A proline at the start of a helix, flanked by a short histidine-serine loop and an exposed glutamate, marks the center of this site on an Hpt domain-containing protein from Dyella sp. The binder is an antibody Fv.

Target sequence: MSPTNVNPASFARSAEVRKIFIRSCEADLRAILHAWEQQDKDDLLKRLHALKGALIVFRAGDAAALCEQFEEDLRKHSLPACEGALLQLDRALRDLIDSYQ

Starting design: VH: EVQLVESGGGLVQPGGSLRLSCAASGFTFSNYAMTWVRQAPGKGLEWVSYIGLSEDNTYYADSVKGRFTISRDNSKNTLYLQMNSLRAEDTAVYYCARNPVPDDDEYGFVWGQGTLVTVSS VL: DIQMTQSPSSLSASVGDRVTITCQASQDISEFVNWYQQKPGKAPKLLIYDGSNLHTGVPSRFSGSGSGTDFTFTISSLQPEDIATYYCQQHENVRLTFGQGTKVEIK

Predicted structure:
């Protein structure tokens, strides 16, 4: 059950807002995967921080926790050592995106 | 005990092909990224290629890009390096190495013993 | 690519001497430098990982320090079995780079 209460008019706006959120997640995932390909730790951290904020607002807590874990790994470990965290986030975001189709 | 054993090295003519294998044991192979490093006779260490946990996550040194292909078979615990269009400057001992993971206690690379590739007319 | 500039390229010292080798990275790599010992015909042997951590089974006369761009490797009291070539190696990204090596000999 969603933690938010919405009325029928909000459903129409909620559906459009969900579309915007999902497109943003798709764009963020592409940007994160590109930053990984470029081995750009600073860009990864920047994009993860922004994505985590959006995921919290949309109550995607599991994915937000994976962003947090990935950020923590990036601060403590070399970039290649963090691929496991990237793959977990990638899987969670794809599942989230698919669940809103 | 963690072990990496390279094989497939040998003598080959310029323009030829060779496939190196690295048999892994003593750890969960699919949890680790893997690397090839080479060393020409009397020279320093040179990174060749990397493969991540995802088979698609591959990188190559500019000197080998387009000629070498790194791959892995997690069901066989084996890392591969397919080497095509070989040149004299590819002559080296080739080492496979296991990349570190974010583990509590160890962040070191583990190295095999190497296999010699000689490219000569 | 991240360049690792290692010096000196070679050195000669007496048994018991303190030996110091340095590496400079072309950009900030935090502490993600490893130090290796290599003897002729052998694979590199990890001594120090991530700047200052002694690898299991490595004698305590070996140490490492530094963060960012400047890294130092020290043998506090050189022993005859320490004759080898030593390499620094960055692993901040997948494209590993190595210092040129330092050949250590006994006088």
């Amino acid at each position: 059950m969603s933690p938010t209460n919405v009325n029928p008019a909000s459903f129409a706006r909620s559906a459009e807002v969900r579309k915007i959120f999902i497109r943003s997640c798709e764009a963020d995932l592409r940007a994160i995967l590109h930053a990984w390909e470029q081995q750009d730790k600073d860009d990864l951290l920047k994009r993860l921080h922004a994505l985590k904020g959006a995921l919290i607002v949309f109550r995607a807590g599991d994915a937000a926790a994976l962003c947090e874990q990935f950020e923590e790994d990036l601060r403590k470990h070399s970039l290649p050592a963090c691929e496991g965290a990237l793959l977990q986030l990638d899987r969670a975001l794809r599942d989230l995106i698919d669940s809103y189709q | 005990e963690v072990q990496l054993v390279e094989s497939g090295g040998g003598l080959v003519q310029p323009g030829g092909s060779l496939r190196l294998s690295c048999a892994a044991s003593g750890f969960t192979f699919s949890n680790y990224a893997m690397t090839w490093v080479r060393q020409a006779p009397g020279k320093g260490l040179e990174w060749v290629s990397y493969i991540g946990l995802s088979e698609d996550n591959t990188y190559y040194a500019d000197s080998v890009k387009g000629r070498f292909t790194i791959s892995r078979d997690n069901s066989k615990n084996t890392l591969y390096l397919q080497m095509n269009s070989l040149r004299a400057e590819d002559t080296a001992v080739y080492y496979c190495a296991r990349n570190p993971v974010p583990d509590d206690d160890e962040y070191g690379f583990v190295w095999g013993q190497g296999t010699l590739v000689t490219v000569s007319s | 690519d991240i360049q690792m500039t290692q010096s000196p390229s070679s050195l000669s010292a007496s048994v018991g001497d303190r030996v110091t080798i340095t590496c400079q990275a072309s950009q900030d790599i935090s502490e993600f430098v490893n130090w290796y010992q290599q003897k002729p015909g052998k694979a590199p042997k990890l001594l120090i990982y991530d700047g200052s951590n002694l690898h299991t089974g490595v004698p305590s006369r070996f140490s490492g320090s530094g963060s960012g761009t400047d890294f130092t490797f020290t043998i506090s009291s050189l022993q005859p079995e320490d004759i080898a070539t030593y390499y620094c190696q960055q692993h901040e990204n997948v494209r590993l780079t190595f210092g040129q090596g330092t050949k250590v000999e006994i006088k």

All structures and outcomes described here are computational predictions for the interface, not measurements. Antibody residues are marked HC (heavy chain) or LC (light chain) and numbered sequentially along each chain; unmarked residues, such as the central P80, belong to the target. Each variant is made from and compared with the template, the best design so far.

## Variant 1: HC 31

HC N31D is classified as neutral for predicted affinity. Neither asparagine nor aspartate makes steady contact from this CDR-H1 position, so the added charge probably lies too far away to matter. The starting design remains the template.

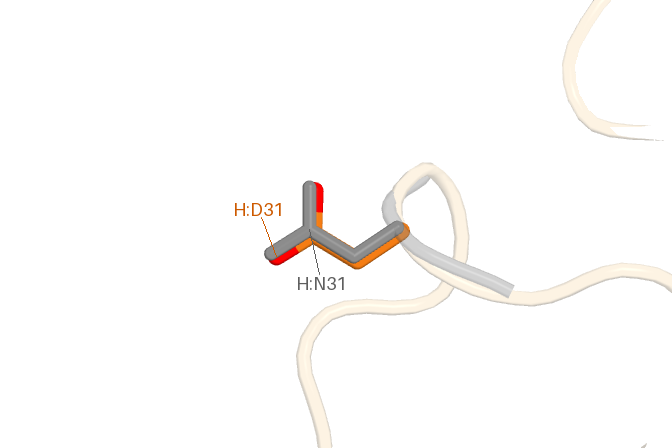
HC N31D, with the old side chain gray and the new one orange; target residues, blue in close-ups, are too distant to appear. Each close-up shows one of several predicted models, with close polar atoms joined by dashes; the text counts only contacts that most of the models share.

## Variant 2: HC 50 and 102, LC 32

With HC Y50F, HC P102T and LC F32R, the antibody is predicted to bind less strongly than the template. All three positions keep their packing partners. The arginine adds a hydrogen bond to the K76 backbone but brings positive charge close to K41. Repulsion is a plausible cost, although the changes are not tested separately.

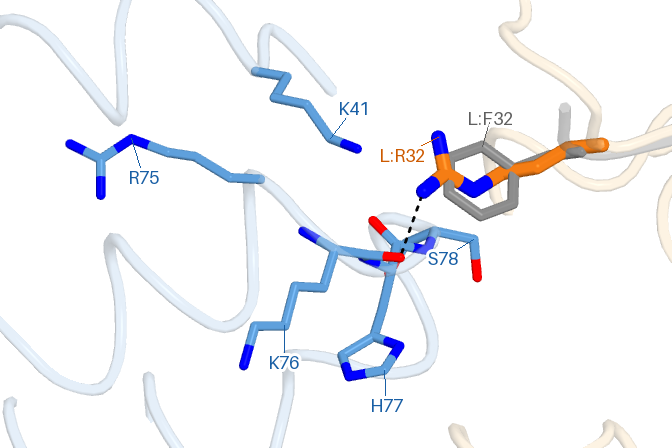
LC F32R beside target K41, K76, H77 and S78.

## Variant 3: HC 59, 101 and 102

HC Y59A, HC V101W and HC P102V together bring a large expected loss of affinity. Alanine gives up the tyrosine's packing against E37 and its hydrogen bonds to the W36 and E37 backbones. The tryptophan only grazes A81, while the new valine adds D73 and C82 as partners. Losing the tyrosine may outweigh that addition, but other contacts also disappear, including the salt bridge from LC E92 to K41.

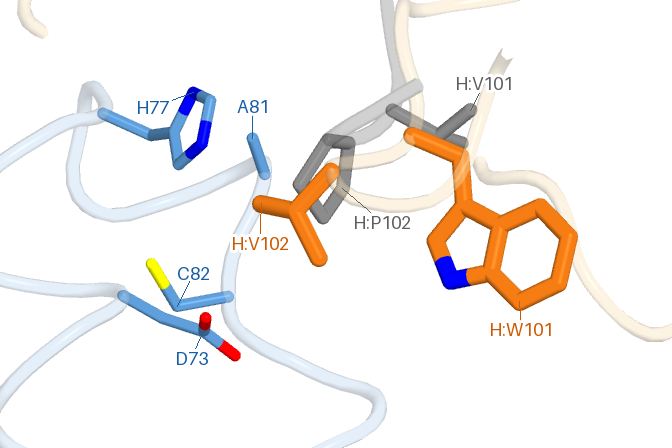
HC P102V and HC V101W with target D73, H77, A81 and C82.

## Variant 4: LC 93

The prediction classes LC N93T as affinity-neutral. Threonine, another small polar residue, rests against Q39 from CDR-L3 just as asparagine does. The template is unchanged.

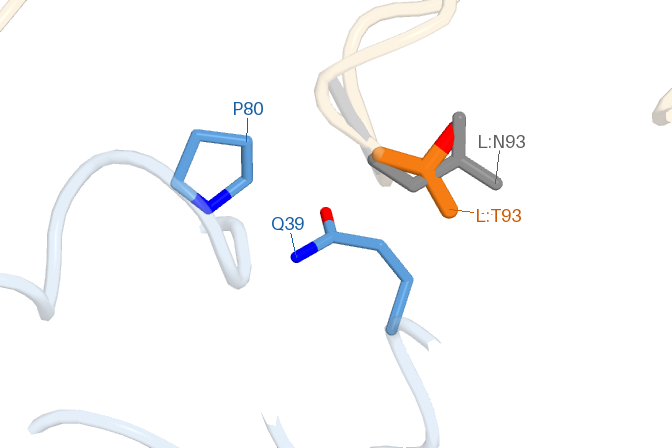
LC N93T near target Q39 and P80.

## Variant 5: HC 52 and 102, LC 93

The variant carrying HC G52K, HC P102F and LC N93M is modelled to bind far less strongly. In the template these positions lie by E83, H77/A81 and Q39, respectively. Three larger residues may crowd the interface, but no reliable bound structure emerges to show whether they do.

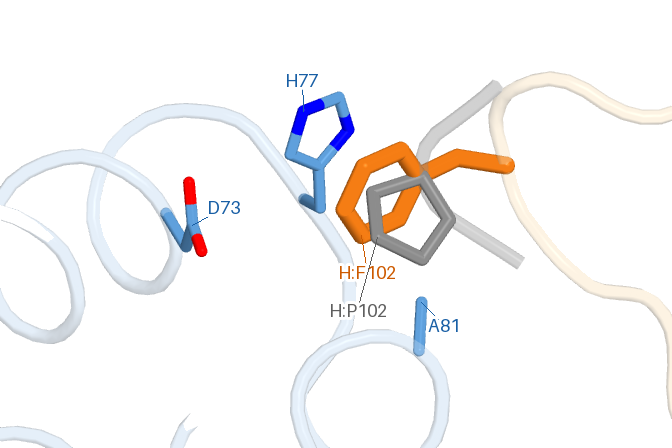
HC P102F with target D73, H77 and A81.

## Variant 6: HC 50 and 107, LC 32

For HC Y50F, HC Y107V and LC F32T, the expectation is a large loss of affinity. HC F50 still covers P80, and HC 107 has no stable target contact before or after. LC T32 reaches S78 but loses H77, which suggests a role for the original ring without isolating it.

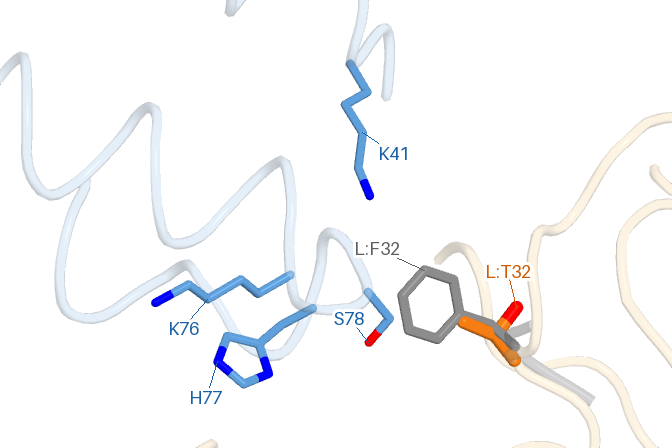
LC F32T with target K41, K76, H77 and S78.

## Variant 7: HC 50 and 52, LC 31

HC Y50W, HC G52A and LC E31I are jointly classed as sharply reducing predicted affinity. The bound arrangement is uncertain. In the template LC E31 has no regular target partner, whereas HC Y50 meets P80 and HC G52 skims E83, so added bulk in CDR-H2 is one possible cause.

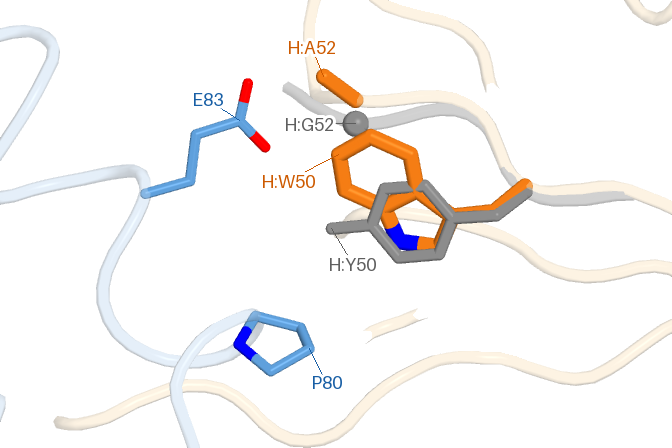
HC Y50W and HC G52A superimposed on the template's pose, with target P80 and E83.

## Variant 8: LC 32

LC F32E alone gives much weaker predicted binding. Glutamate keeps contact with S78 and hydrogen-bonds to its backbone, but loses the packing against H77. A new hydrogen bond apparently cannot replace this broad aromatic surface in CDR-L1, particularly from a charged group that is costly to remove from water.

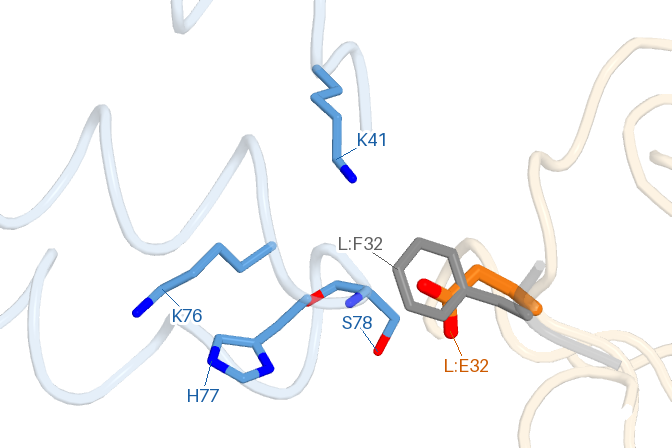
LC F32E with target K41, K76, H77 and S78.

## Variant 9: HC 102

HC P102I brings an expected gain in affinity. Proline contacts H77 and A81 from CDR-H3; isoleucine keeps both and extends to D73 and C82. The branched hydrocarbon seems to fill this patch more completely. Valine reaches the same residues in variant 3, where the accompanying changes may mask a benefit. This variant becomes the template.

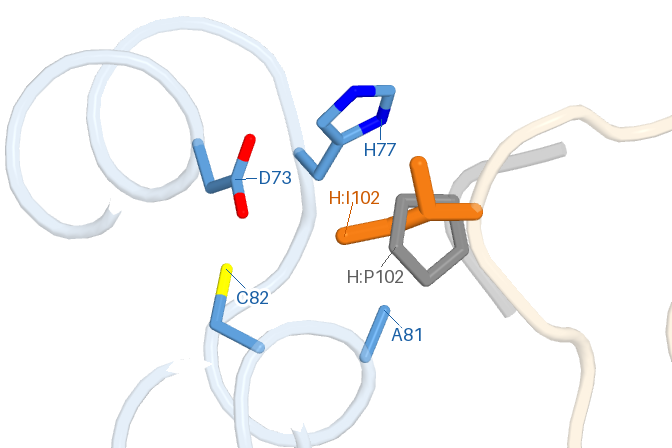
HC P102I with target D73, H77, A81 and C82.

## Variant 10: HC 54

HC S54D falls in the neutral class for computed affinity. Its hydrogen bond to E83 comes from the backbone, which either residue supplies, and this probably explains why an acid is tolerated so near a glutamate. Serine stays in the template.

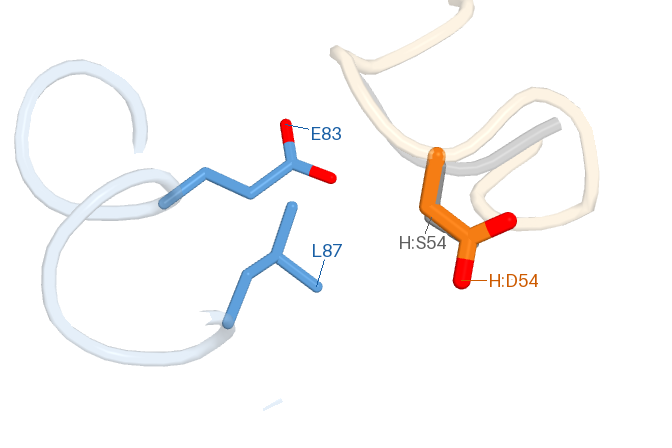
HC S54D beside target E83 and L87.

## Variant 11: HC 52 and 59, LC 93

Combining HC G52P, HC Y59S and LC N93S is predicted to weaken binding greatly. The model cannot place the antibody reliably, so explanations are tentative. Proline may distort the loop beside E83, and serine is probably too short to reach W36 and E37 as tyrosine does.

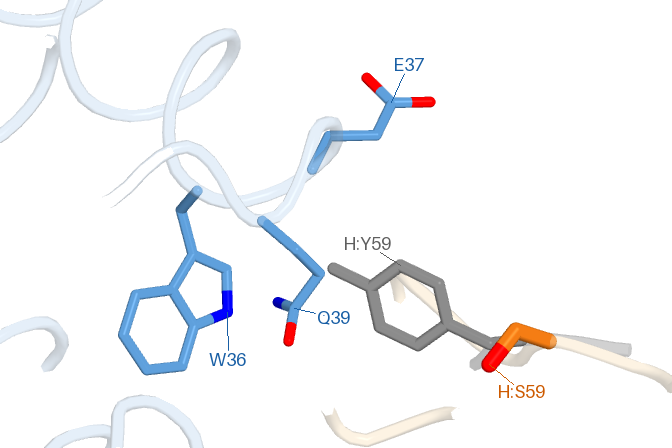
HC Y59S with target W36, E37 and Q39.

## Variant 12: HC 52 and 100, LC 92

HC G52A, HC P100K and LC E92H together are expected to cost much affinity. Both HC positions remain marginal contacts, but histidine loses the glutamate's salt bridge to K41 and its backbone hydrogen bond with L79. Although LC H91 gains hydrogen bonds to S78, HC Y50 leaves P80, and HC N57 and HC Y59 lose bonds to E83 and W36. Such scattered losses suggest that the whole interface shifts.

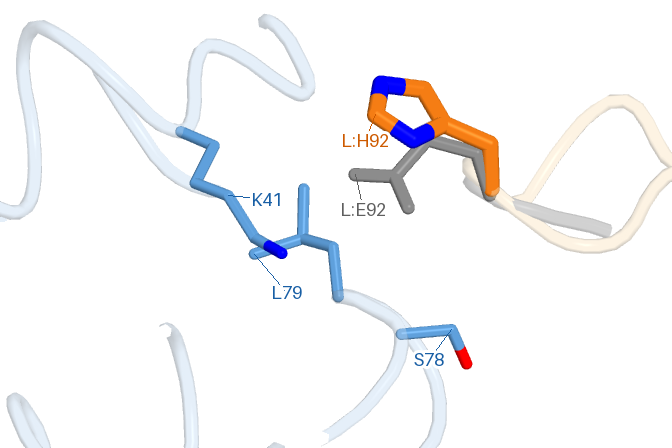
LC E92H with target K41, S78 and L79.

## Variant 13: HC 52, 53 and 59

The computed classification of HC G52D, HC L53A and HC Y59R is strongly affinity-reducing. No dependable complex is available to explain it. Aspartate might repel E83, alanine offers less surface to L87, and arginine may not reproduce the tyrosine's fit against E37.

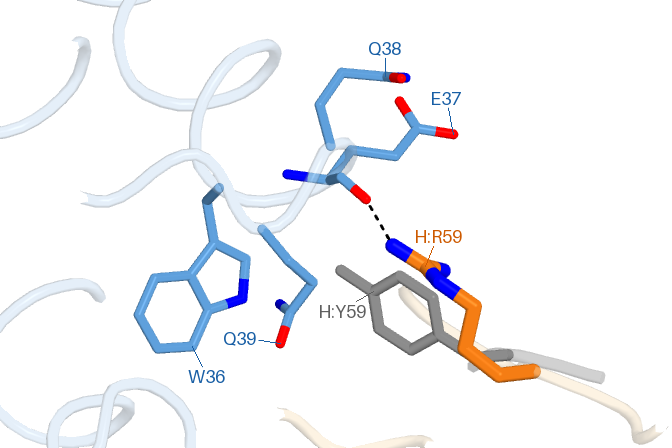
HC Y59R with target W36, E37, Q38 and Q39.

## Variant 14: HC 53 and 99, LC 93

With HC L53I, HC N99L and LC N93T, the antibody is predicted to bind more strongly than the template. HC I53 preserves the contacts with E83 and L87, and LC T93 stays against Q39. HC L99 adds nonpolar packing against P80, where asparagine makes no lasting contact. That is an attractive explanation, although it is not isolated. Elsewhere, the LC H91 backbone gains a hydrogen bond to S78, and HC I102 loses C82. All three changes enter the template.

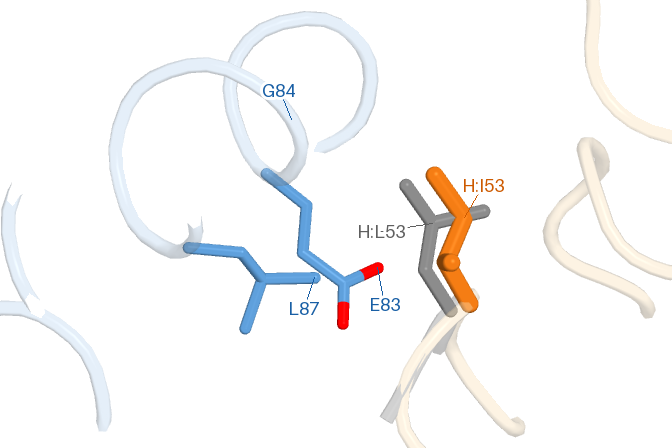
HC L53I with target E83, G84 and L87.

## Variant 15: HC 53, LC 92 and 94

The forecast for HC I53F, LC E92R and LC V94M is a loss of affinity. Phenylalanine adds contact with G84, and methionine with W36 and L79. Arginine keeps the backbone bond to L79 but replaces the K41 salt bridge with contact between like charges, while HC S54 loses L87. The charge reversal may outweigh the extra packing.

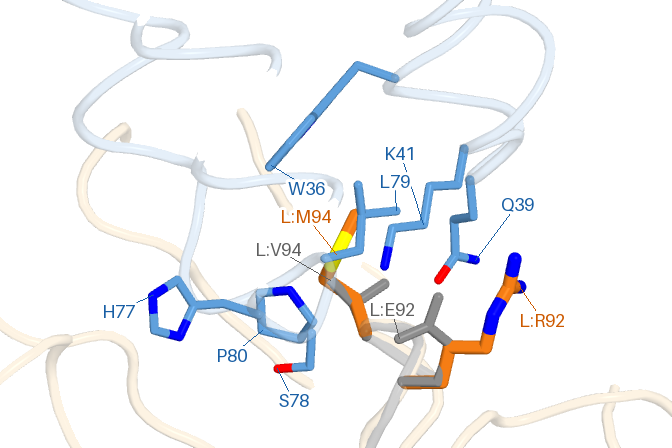
LC V94M and LC E92R with target W36, Q39, K41, L79 and P80.

## Variant 16: LC 92

LC E92Q is classed as affinity-neutral in the model. Glutamine trades the salt bridge for a hydrogen bond to K41 and keeps the backbone bond to L79. A neutral polar partner therefore seems sufficient for this lysine. The template retains glutamate.

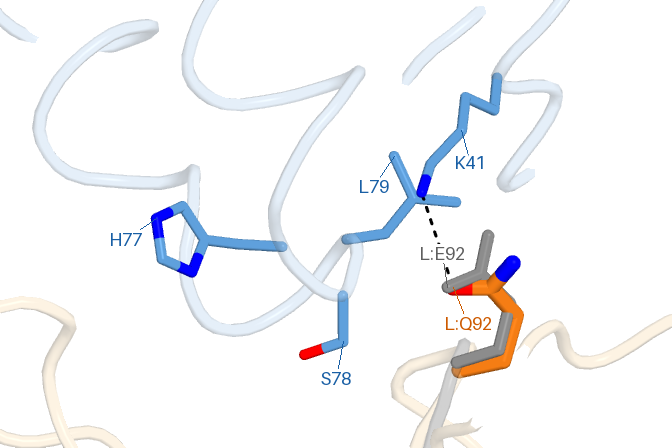
LC E92Q with target K41, H77, S78 and L79.

## Variant 17: HC 54 and 102, LC 93

The variant with HC S54F, HC I102L and LC T93G is predicted to bind far less strongly. Phenylalanine adds packing against E83 and L86, and leucine keeps the isoleucine's partners. Glycine, however, only brushes Q39, and HC N57 loses its W36 hydrogen bond and E83 packing. A looser CDR-L3 or a displaced CDR-H2 could be responsible.

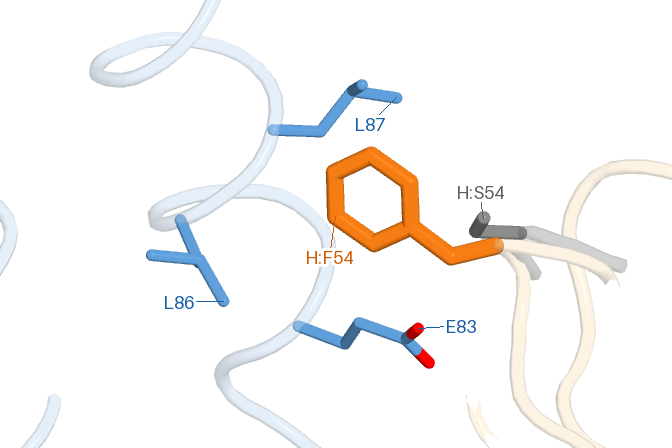
HC S54F with target E83, L86 and L87.

## What the target wants

The best design overall is variant 14, which carries HC L53I, HC N99L, HC P102I and LC N93T. Its interface is modelled with confidence, and it is predicted to bind more strongly than the starting design.

Final design: VH: EVQLVESGGGLVQPGGSLRLSCAASGFTFSNYAMTWVRQAPGKGLEWVSYIGISEDNTYYADSVKGRFTISRDNSKNTLYLQMNSLRAEDTAVYYCARLPVIDDDEYGFVWGQGTLVTVSS VL: DIQMTQSPSSLSASVGDRVTITCQASQDISEFVNWYQQKPGKAPKLLIYDGSNLHTGVPSRFSGSGSGTDFTFTISSLQPEDIATYYCQQHETVRLTFGQGTKVEIK

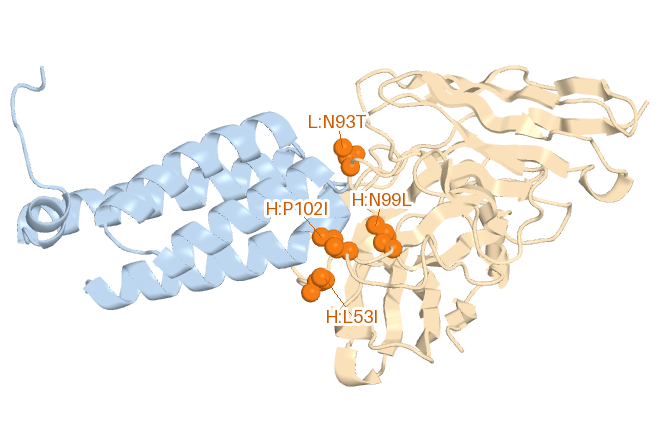
The final complex, with the target pale blue, the binder pale orange and side chains that differ from the start as orange spheres.

The predictions favor nonpolar cover at the center of the site: HC Y50, HC L99 and LC V94 around P80, isoleucine at HC 102 against D73, H77 and A81, and an aromatic ring at LC 32 over H77 and S78. The last two preferences have the clearest support, because single changes test them.

Around that center, they favor a CDR-H2 that hydrogen-bonds to E83 through HC N57 and the backbones of HC 53 and 54, with an aliphatic side chain at HC 53 facing L87 and tyrosine at HC 59 against E37. In CDR-L3, glutamate or glutamine at LC 92 suits K41, and asparagine or threonine at LC 93 suits Q39.

The predictions disfavor removing the ring at LC 32. Variants that put positive charge near K41, replace HC Y59 or enlarge HC G52 also consistently fare worse, although those warnings rest on combined changes. Additional contacts appear most useful when the existing ones survive.